# Mutating a minibinder against CymR

The target is the HTH-type transcriptional regulator CymR from Planctomycetota.

Target sequence: MNLSAKTEYACLAMLELAQHHASGEPVQLRLIAERHGIPAQFLVQILQQLKRAGLVNSTRGASGGYQLAQSPQEVTLADLLEVVEGSSDCTSSAANASPLAPVLLEVCAELTAIQRQRLEAITLADLLDRAAVEADPMWYI

Starting binder: SDEEEERIKARLRREFRRLWRRMQRAFERREEARRRRGRASAREAREAEEEYDRLFEEMLALHRRMRRYFDQDEIIDIVEEELEED

The two are predicted to dock like this:
């Protein structure tokens, strides 16, 4: 599985918003772009896409910015990938279809379902917890 | 020279504005295709996704070229200026 730049940037943006969710303060575009090295052109498109999907809210003005629309415990990687990656990859390129292509598509569909199920089990909160453990080992003591 | 650098910066800003508008239109077509369940042909939906992805890659390449002449703060200012025109 390849992590596309688009998916990586979307995840980083959402994780930044998740870190600020408890405070209730909006996070500005500039902060997200600078902190995570995300080109601002991509970030704007990604945030608009996430907003249309109902995963983020925005507020205009000098004190405005972006916020998660849901708790970090409620947003899964499956939710994110559905918004940014689009439709499934299970299509055959064999024109006029080999009689064996349906078998391959069936296996692809099964693997896609397993991936979906695993992504549904991982929340933004889970990722923040993992990042906190790796960034500060003293937290165990 | 300073004059050549200013001409390059001006060209890059124009390229950005044109590509930005194309991306906004492609983004809208992609979102519309996602909302039209069942009646849009699979080919049309796939083409909308491919066009958006292609433009996304073009914007990444343009960003790298712009970083040679604009720092990150300047690029963010340019992006924010285009948002105000929406």
């Amino acid at each position: 599985m390849n992590l596309s730049a688009k998916t990586e940037y979307a995840c980083l943006a959402m994780l930044e918003l998740a870190q600020h969710h408890a405070s209730g303060e909006p996070v500005q575009l500039r902060l997200i772009a600078e902190r995570h090295g995300i080109p601002a052109q991509f970030l704007v498109q990604i945030l608009q896409q996430l907003k249309r999907a109902g995963l983020v809210n925005s507020t205009r003005g000098a004190s405005g910015g972006y916020q998660l629309a849901q708790s970090p415990q409620e947003v899964t990687l499956a939710d994110l990938l559905e918004v940014v990656e689009g439709s499934s990859d299970c299509t055959s390129s064999a024109a006029n279809a080999s009689p064996l292509a349906p078998v391959l598509l069936e296996v692809c569909a099964e693997l896609t379902a397993i991936q979906r199920q695993r992504l549904e089990a991982i929340t933004l909160a889970d990722l923040l917890d993992r990042a906190a453990v790796e960034a500060d080992p003293m937290w165990y003591i | 020279s300073d004059e050549e650098e200013e001409r390059i910066k001006a060209r890059l800003r124009r390229e950005f504005r044109r590509l930005w508008r194309r991306m906004q239109r492609a983004f809208e077509r992609r979102e519309e295709a996602r909302r039209r369940r069942g009646r849009a042909s699979a080919r049309e939906a796939r083409e909308a996704e491919e066009e958006y992805d292609r433009l996304f890659e073009e914007m990444l390449a343009l960003h790298r070229r712009m970083r040679r002449y604009f720092d990150q703060d300047e690029i963010i200012d340019i992006v924010e200026e285009e948002l105000e025109e929406d």

All structures and outcomes here are computational predictions, and none has been confirmed by experiment.

## Step 1: F16V

F16V, in the binder's first helix, is predicted to weaken binding. The phenylalanine rests against target Q41, and valine may be too short to reach it. The mutant cannot be placed reliably on the target, so that explanation is tentative. F16 stays.

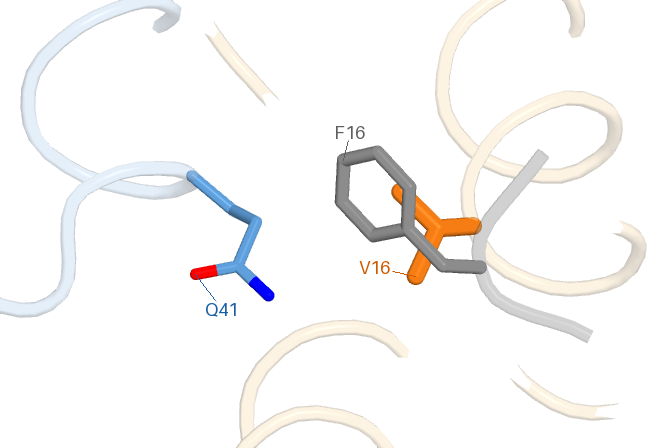
F16V beside target Q41, with the old side chain in gray, the new one in orange and the target residue in blue. The close-ups each come from a single predicted structure, whose polar contacts are dashed; the discussion ignores those that don't recur across predictions.

## Step 2: F56W

F56W, in helix 2, scores far above the parent. Phenylalanine contacts target K6 and F42, and the larger indole keeps both while extending to Q45 and I46. Elsewhere, binder Q24 gains hydrogen bonds to target Q45 and Q48, and binder Y52 to Q45, while binder R30 loses its bond to the target V84 backbone. Fuller packing and the new polar contacts probably both contribute. This design becomes the parent.

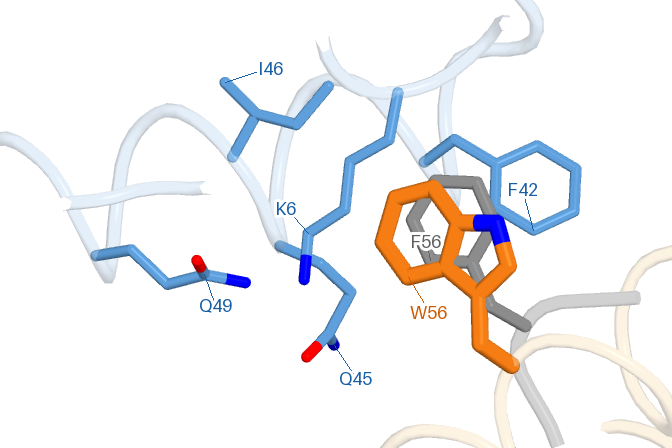
F56W with target K6, F42, Q45, I46 and Q49.

## Step 3: H63Y

A large drop in affinity is expected from H63Y in helix 2. Either ring lies against target P39 and Q41, but only histidine hydrogen-bonds to Q41. Aromatic packing alone appears insufficient here, and H63 is retained.

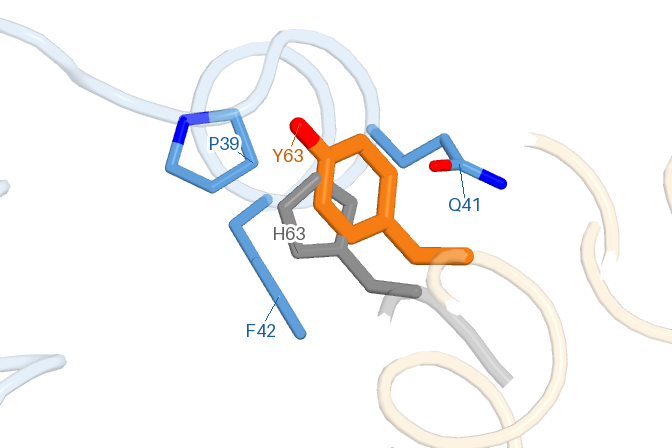
H63Y near target P39, Q41 and F42.

## Step 4: D53E

D53E, also in helix 2, scores about level with the parent and is not kept. Aspartate only grazes target K6, whereas the longer glutamate forms a salt bridge with it. The cost of desolvating and ordering flexible charged side chains may cancel the benefit.

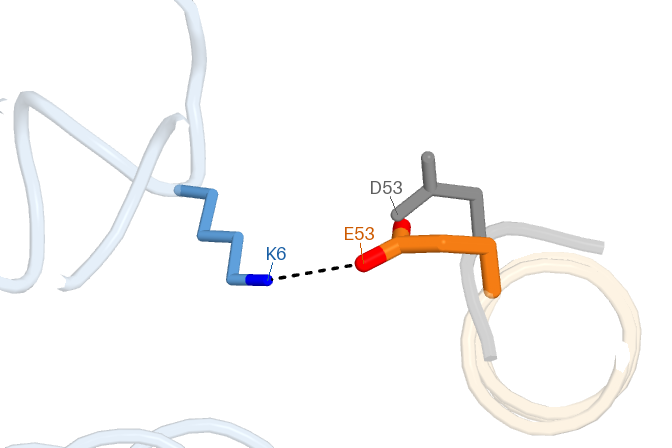
D53E opposite target K6.

## Step 5: I76V

In helix 3, I76V is predicted to weaken binding sharply, so isoleucine stays. It touches target R30, A33, E34 and A40, while valine reaches only R30. The missing methylene group seems to be what lets the side chain span this patch.

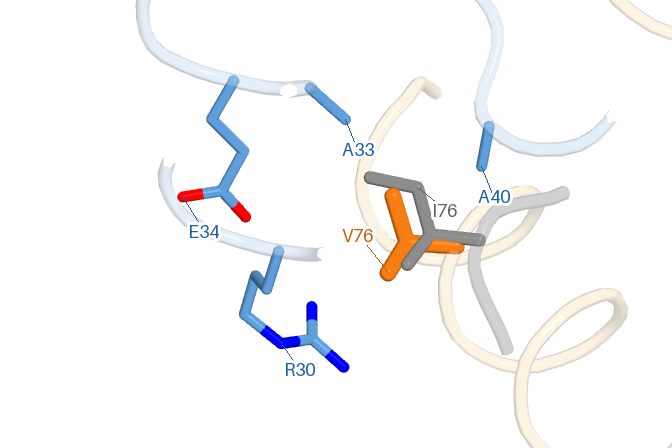
I76V among target R30, A33, E34 and A40.

## Step 6: V79L

V79L scores below the parent and is dropped. This helix 3 valine nestles against target A40, Q41 and V44, and leucine loses V44 despite being larger. Helix 1 also gives up contacts with target Q48 and R52 while gaining hydrogen bonds to the V83 and V84 backbone. Leucine's shape may fit less well and nudge the rest of the interface.

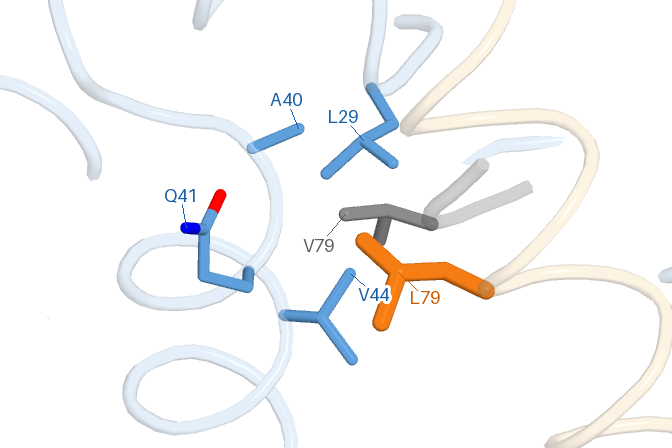
V79L with target L29, A40, Q41 and V44.

## Step 7: Y52T

Y52T is expected to reduce affinity greatly. From helix 2, tyrosine hydrogen-bonds to target Q45 and Q49. Threonine also has a hydroxyl but makes no lasting contact, presumably for lack of reach. Binder Q24 and F27 lose their hold on target Q48 too, and new contacts elsewhere on helix 1 apparently fail to compensate. Y52 remains.

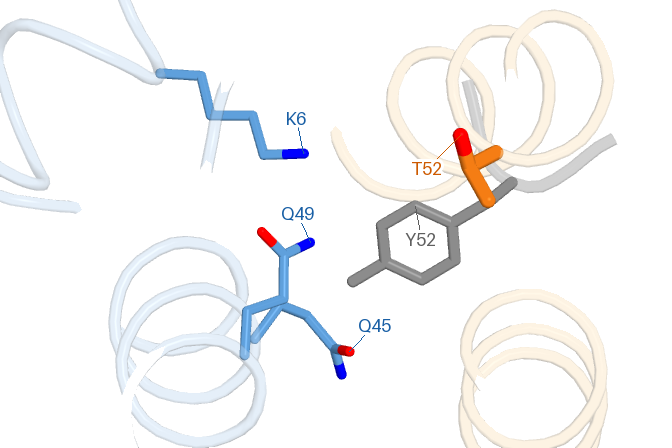
Y52T facing target K6, Q45 and Q49.

## Step 8: Q24H

With Q24H in helix 1, the design scores far below the parent and is discarded. Glutamine hydrogen-bonds to target Q45 and Q48, whereas histidine merely brushes Q48. Binder W20 also slips off target Q41. A rigid imidazole probably cannot position its donor and acceptor as the flexible glutamine does.

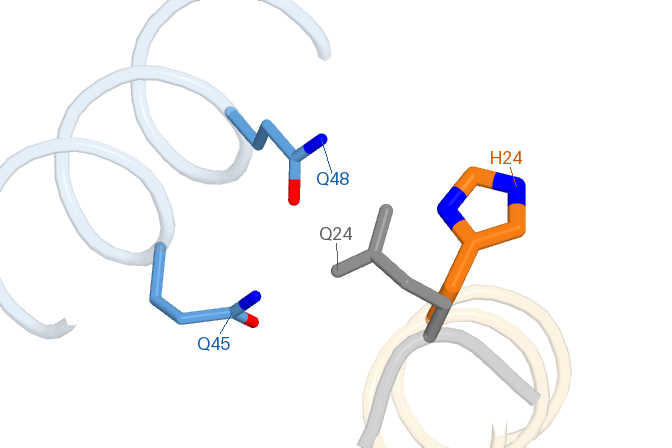
Q24H alongside target Q45 and Q48.

## Step 9: D77Y

Much weaker binding is predicted for D77Y. The helix 3 aspartate forms a salt bridge with target R30, which tyrosine hardly contacts. Losing the negative charge beside this arginine is the likely cause, and the parent is unchanged.

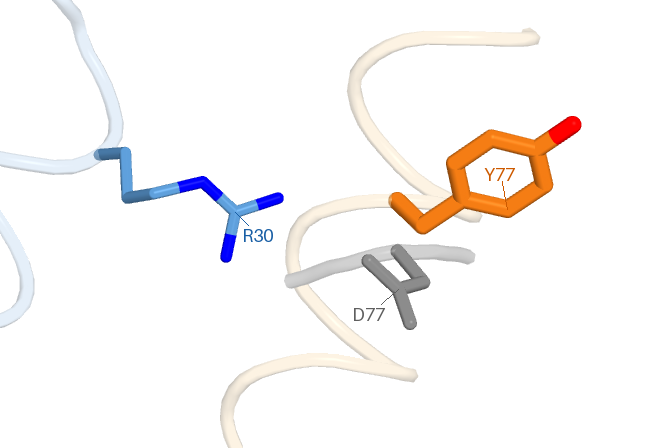
D77Y next to target R30.

## Step 10: M59P

M59P scores far below the parent, so methionine is kept. It lies across target Q41 and F42, while proline retains only F42, and several helix 1 contacts rearrange. Proline also lacks the backbone NH that a helix needs, so distortion of helix 2 may add to the lost packing.

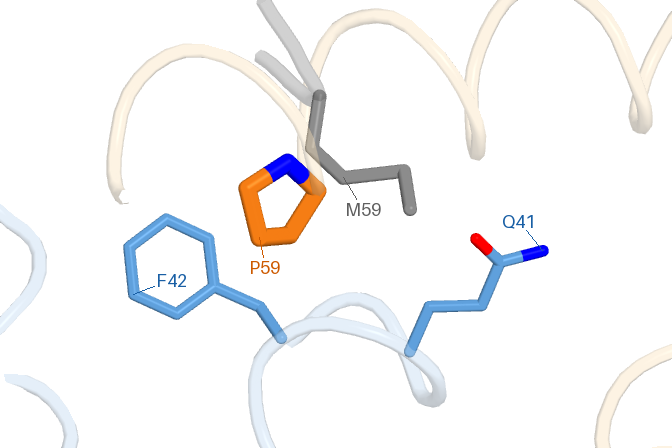
M59P with target Q41 and F42.

## Step 11: F27N

F27N, in helix 1, is expected to reduce affinity and is not carried forward. The ring covers target Q48, Q49 and R52, but asparagine only skims the latter two. Binder E28 loses its salt bridge to target R52, and binder W56 its contact with target Q45. Polar as these target residues are, their carbon stems may prefer a nonpolar neighbor.

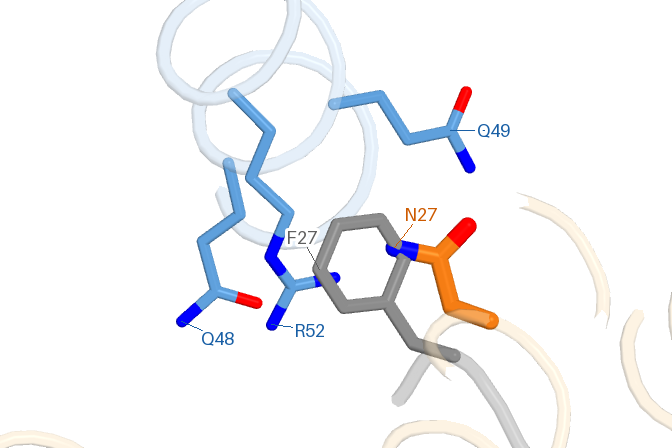
F27N near target Q48, Q49 and R52.

## Step 12: V79N

V79N is predicted to weaken binding severely. Asparagine keeps target V44 but leaves A40 and Q41, hydrogen-bonding instead to Q45 and, through backbone, to Q48. The binder shifts on the target, and its F16 and W20 lose their original packing. A polar amide seems ill suited to valine's small niche, and V79 stays.

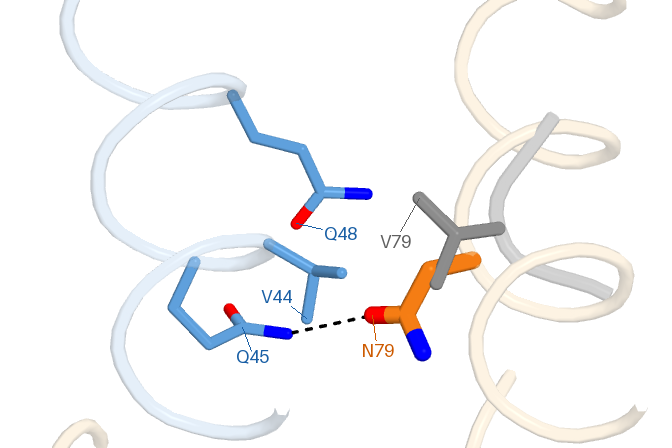
V79N with target V44, Q45 and Q48, the old binder overlaid on the new pose.

## Step 13: L83V

L83V, near the end of helix 3, scores far below the parent and is rejected. Both residues touch target V44, so the local contacts explain little. Binder E80 does trade its salt bridge with target R30 for contact with target L29, which could matter, as could valine's lower helix propensity.

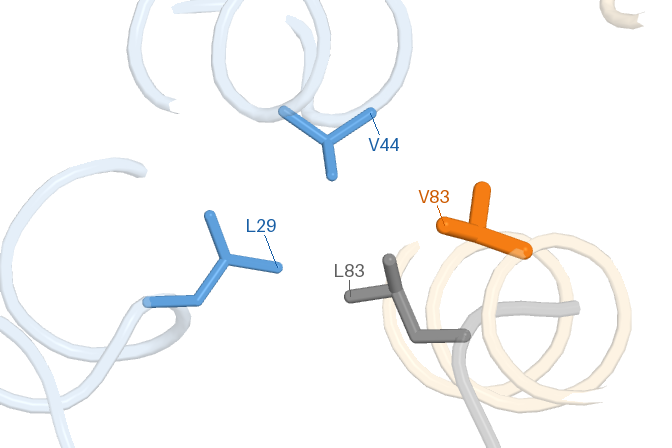
L83V beside target L29 and V44.

## Step 14: F27L

F27L is predicted to strengthen binding and joins F56W in the new parent. Of the ring's contacts with target Q48, Q49 and R52, leucine keeps only Q49, while binder R34 gains a hydrogen bond to the target V83 backbone. Taken with F27N, this suggests that the position needs a hydrophobic side chain, and that a smaller one may let helix 1 settle better.

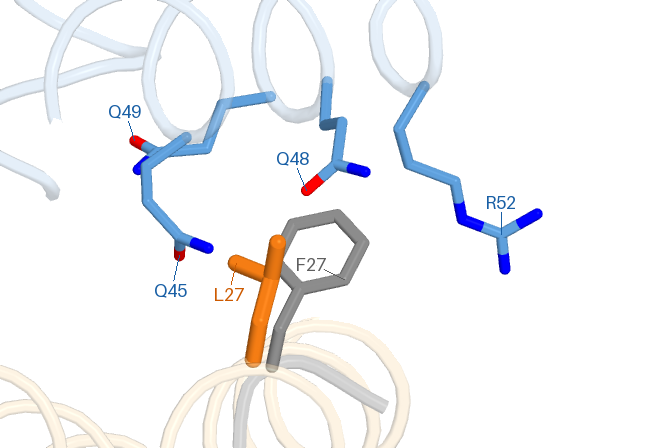
F27L among target Q45, Q48, Q49 and R52.

## Step 15: D77F

D77F scores below the new parent, and aspartate is retained. Phenylalanine finds no stable partner, and target R30 loses its salt bridges to both binder D77 and E80. As with tyrosine, a neutral ring appears to be a poor substitute for the carboxylate.

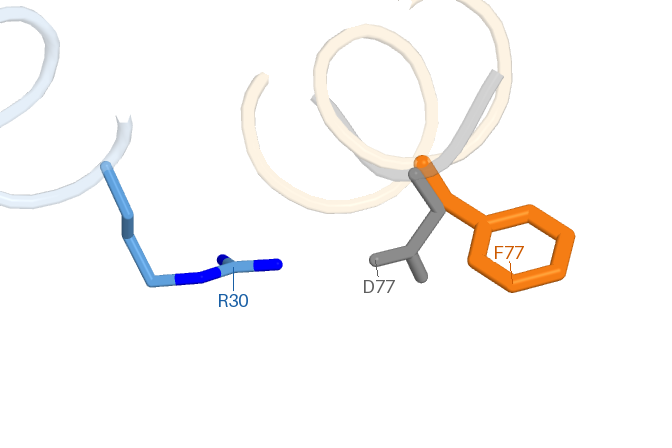
D77F opposite target R30.

## Step 16: W20F

Predicted affinity is essentially unchanged by W20F in helix 1, and the parent stands. Tryptophan meets target Q41, V44 and Q45, and phenylalanine keeps the first two. Binder Y52 now leans on target Q45, perhaps making up for the smaller ring.

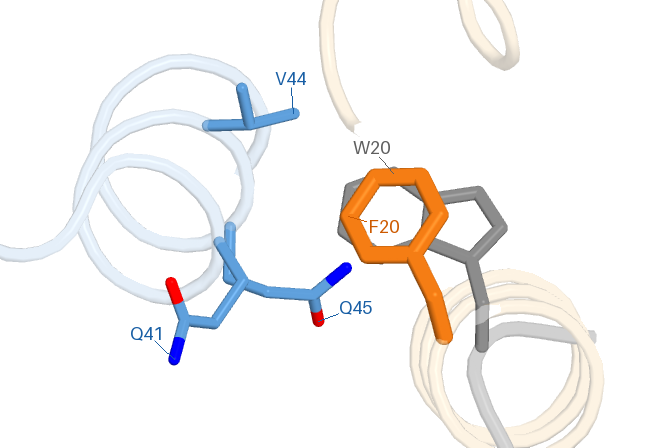
W20F with target Q41, V44 and Q45.

## Step 17: D2S

D2S scores about the same as the parent and is not adopted. Neither residue engages the target from the start of helix 1, which probably explains the indifference.

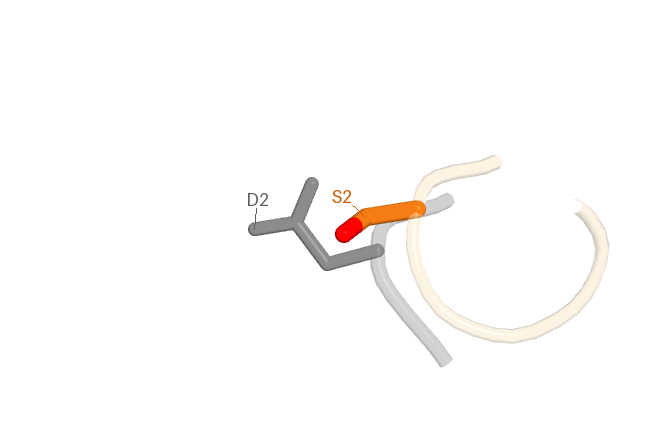
D2S, with no target residue near enough to draw.

## Step 18: H63Y

Repeated on the parent carrying L27, H63Y is again expected to reduce affinity greatly. Tyrosine preserves the packing against target P39 and Q41 but loses the Q41 hydrogen bond. This time binder Q72 and I76 also part from target A33 and A40, respectively. The loss common to both attempts points to histidine's hydrogen bond, and H63 stays.

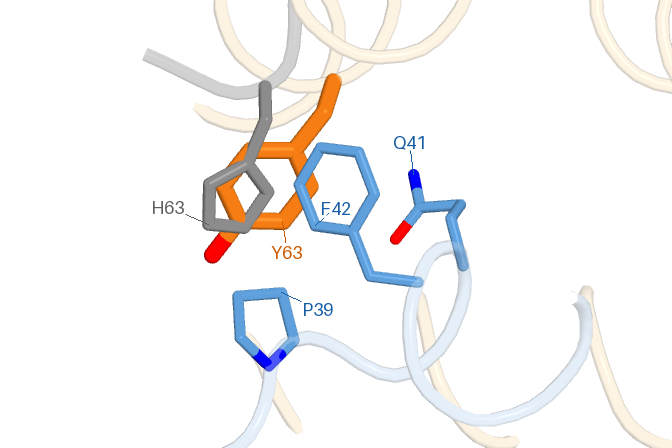
H63Y with target P39, Q41 and F42.

## The resulting design

The best design is F56W/F27L, which scores far above the start and has a confidently predicted interface.

Final sequence: SDEEEERIKARLRREFRRLWRRMQRALERREEARRRRGRASAREAREAEEEYDRLWEEMLALHRRMRRYFDQDEIIDIVEEELEED

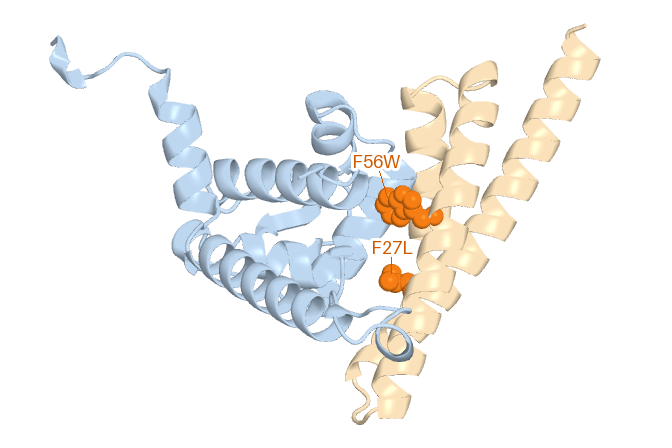
The whole complex, with the target in pale blue, the binder in pale orange and the side chains changed by F56W/F27L as orange spheres.

## What CymR wants from a binder

The predictions favor nonpolar packing along the target helix around Q41 to Q49. On the binder, that means tryptophan at 56 over target F42 and I46, leucine at 27, methionine at 59 and aromatic rings at 20 and probably 16. At 20, tryptophan and phenylalanine serve about equally. Shape appears to matter on helix 3, where I76, V79 and L83 each outscore a close aliphatic relative.

They also favor well-placed polar partners: binder H63 for target Q41, binder Q24 and Y52 for target Q45, Q48 and Q49, and an acidic residue at binder 77, flanked by D73 and E80, for target R30.

The changes to avoid, by these predictions, are asparagine at hydrophobic positions 27 and 79, aromatics in place of D77, proline within helix 2, and replacements at 24, 52 or 63 that give up hydrogen bonds to the target's glutamines.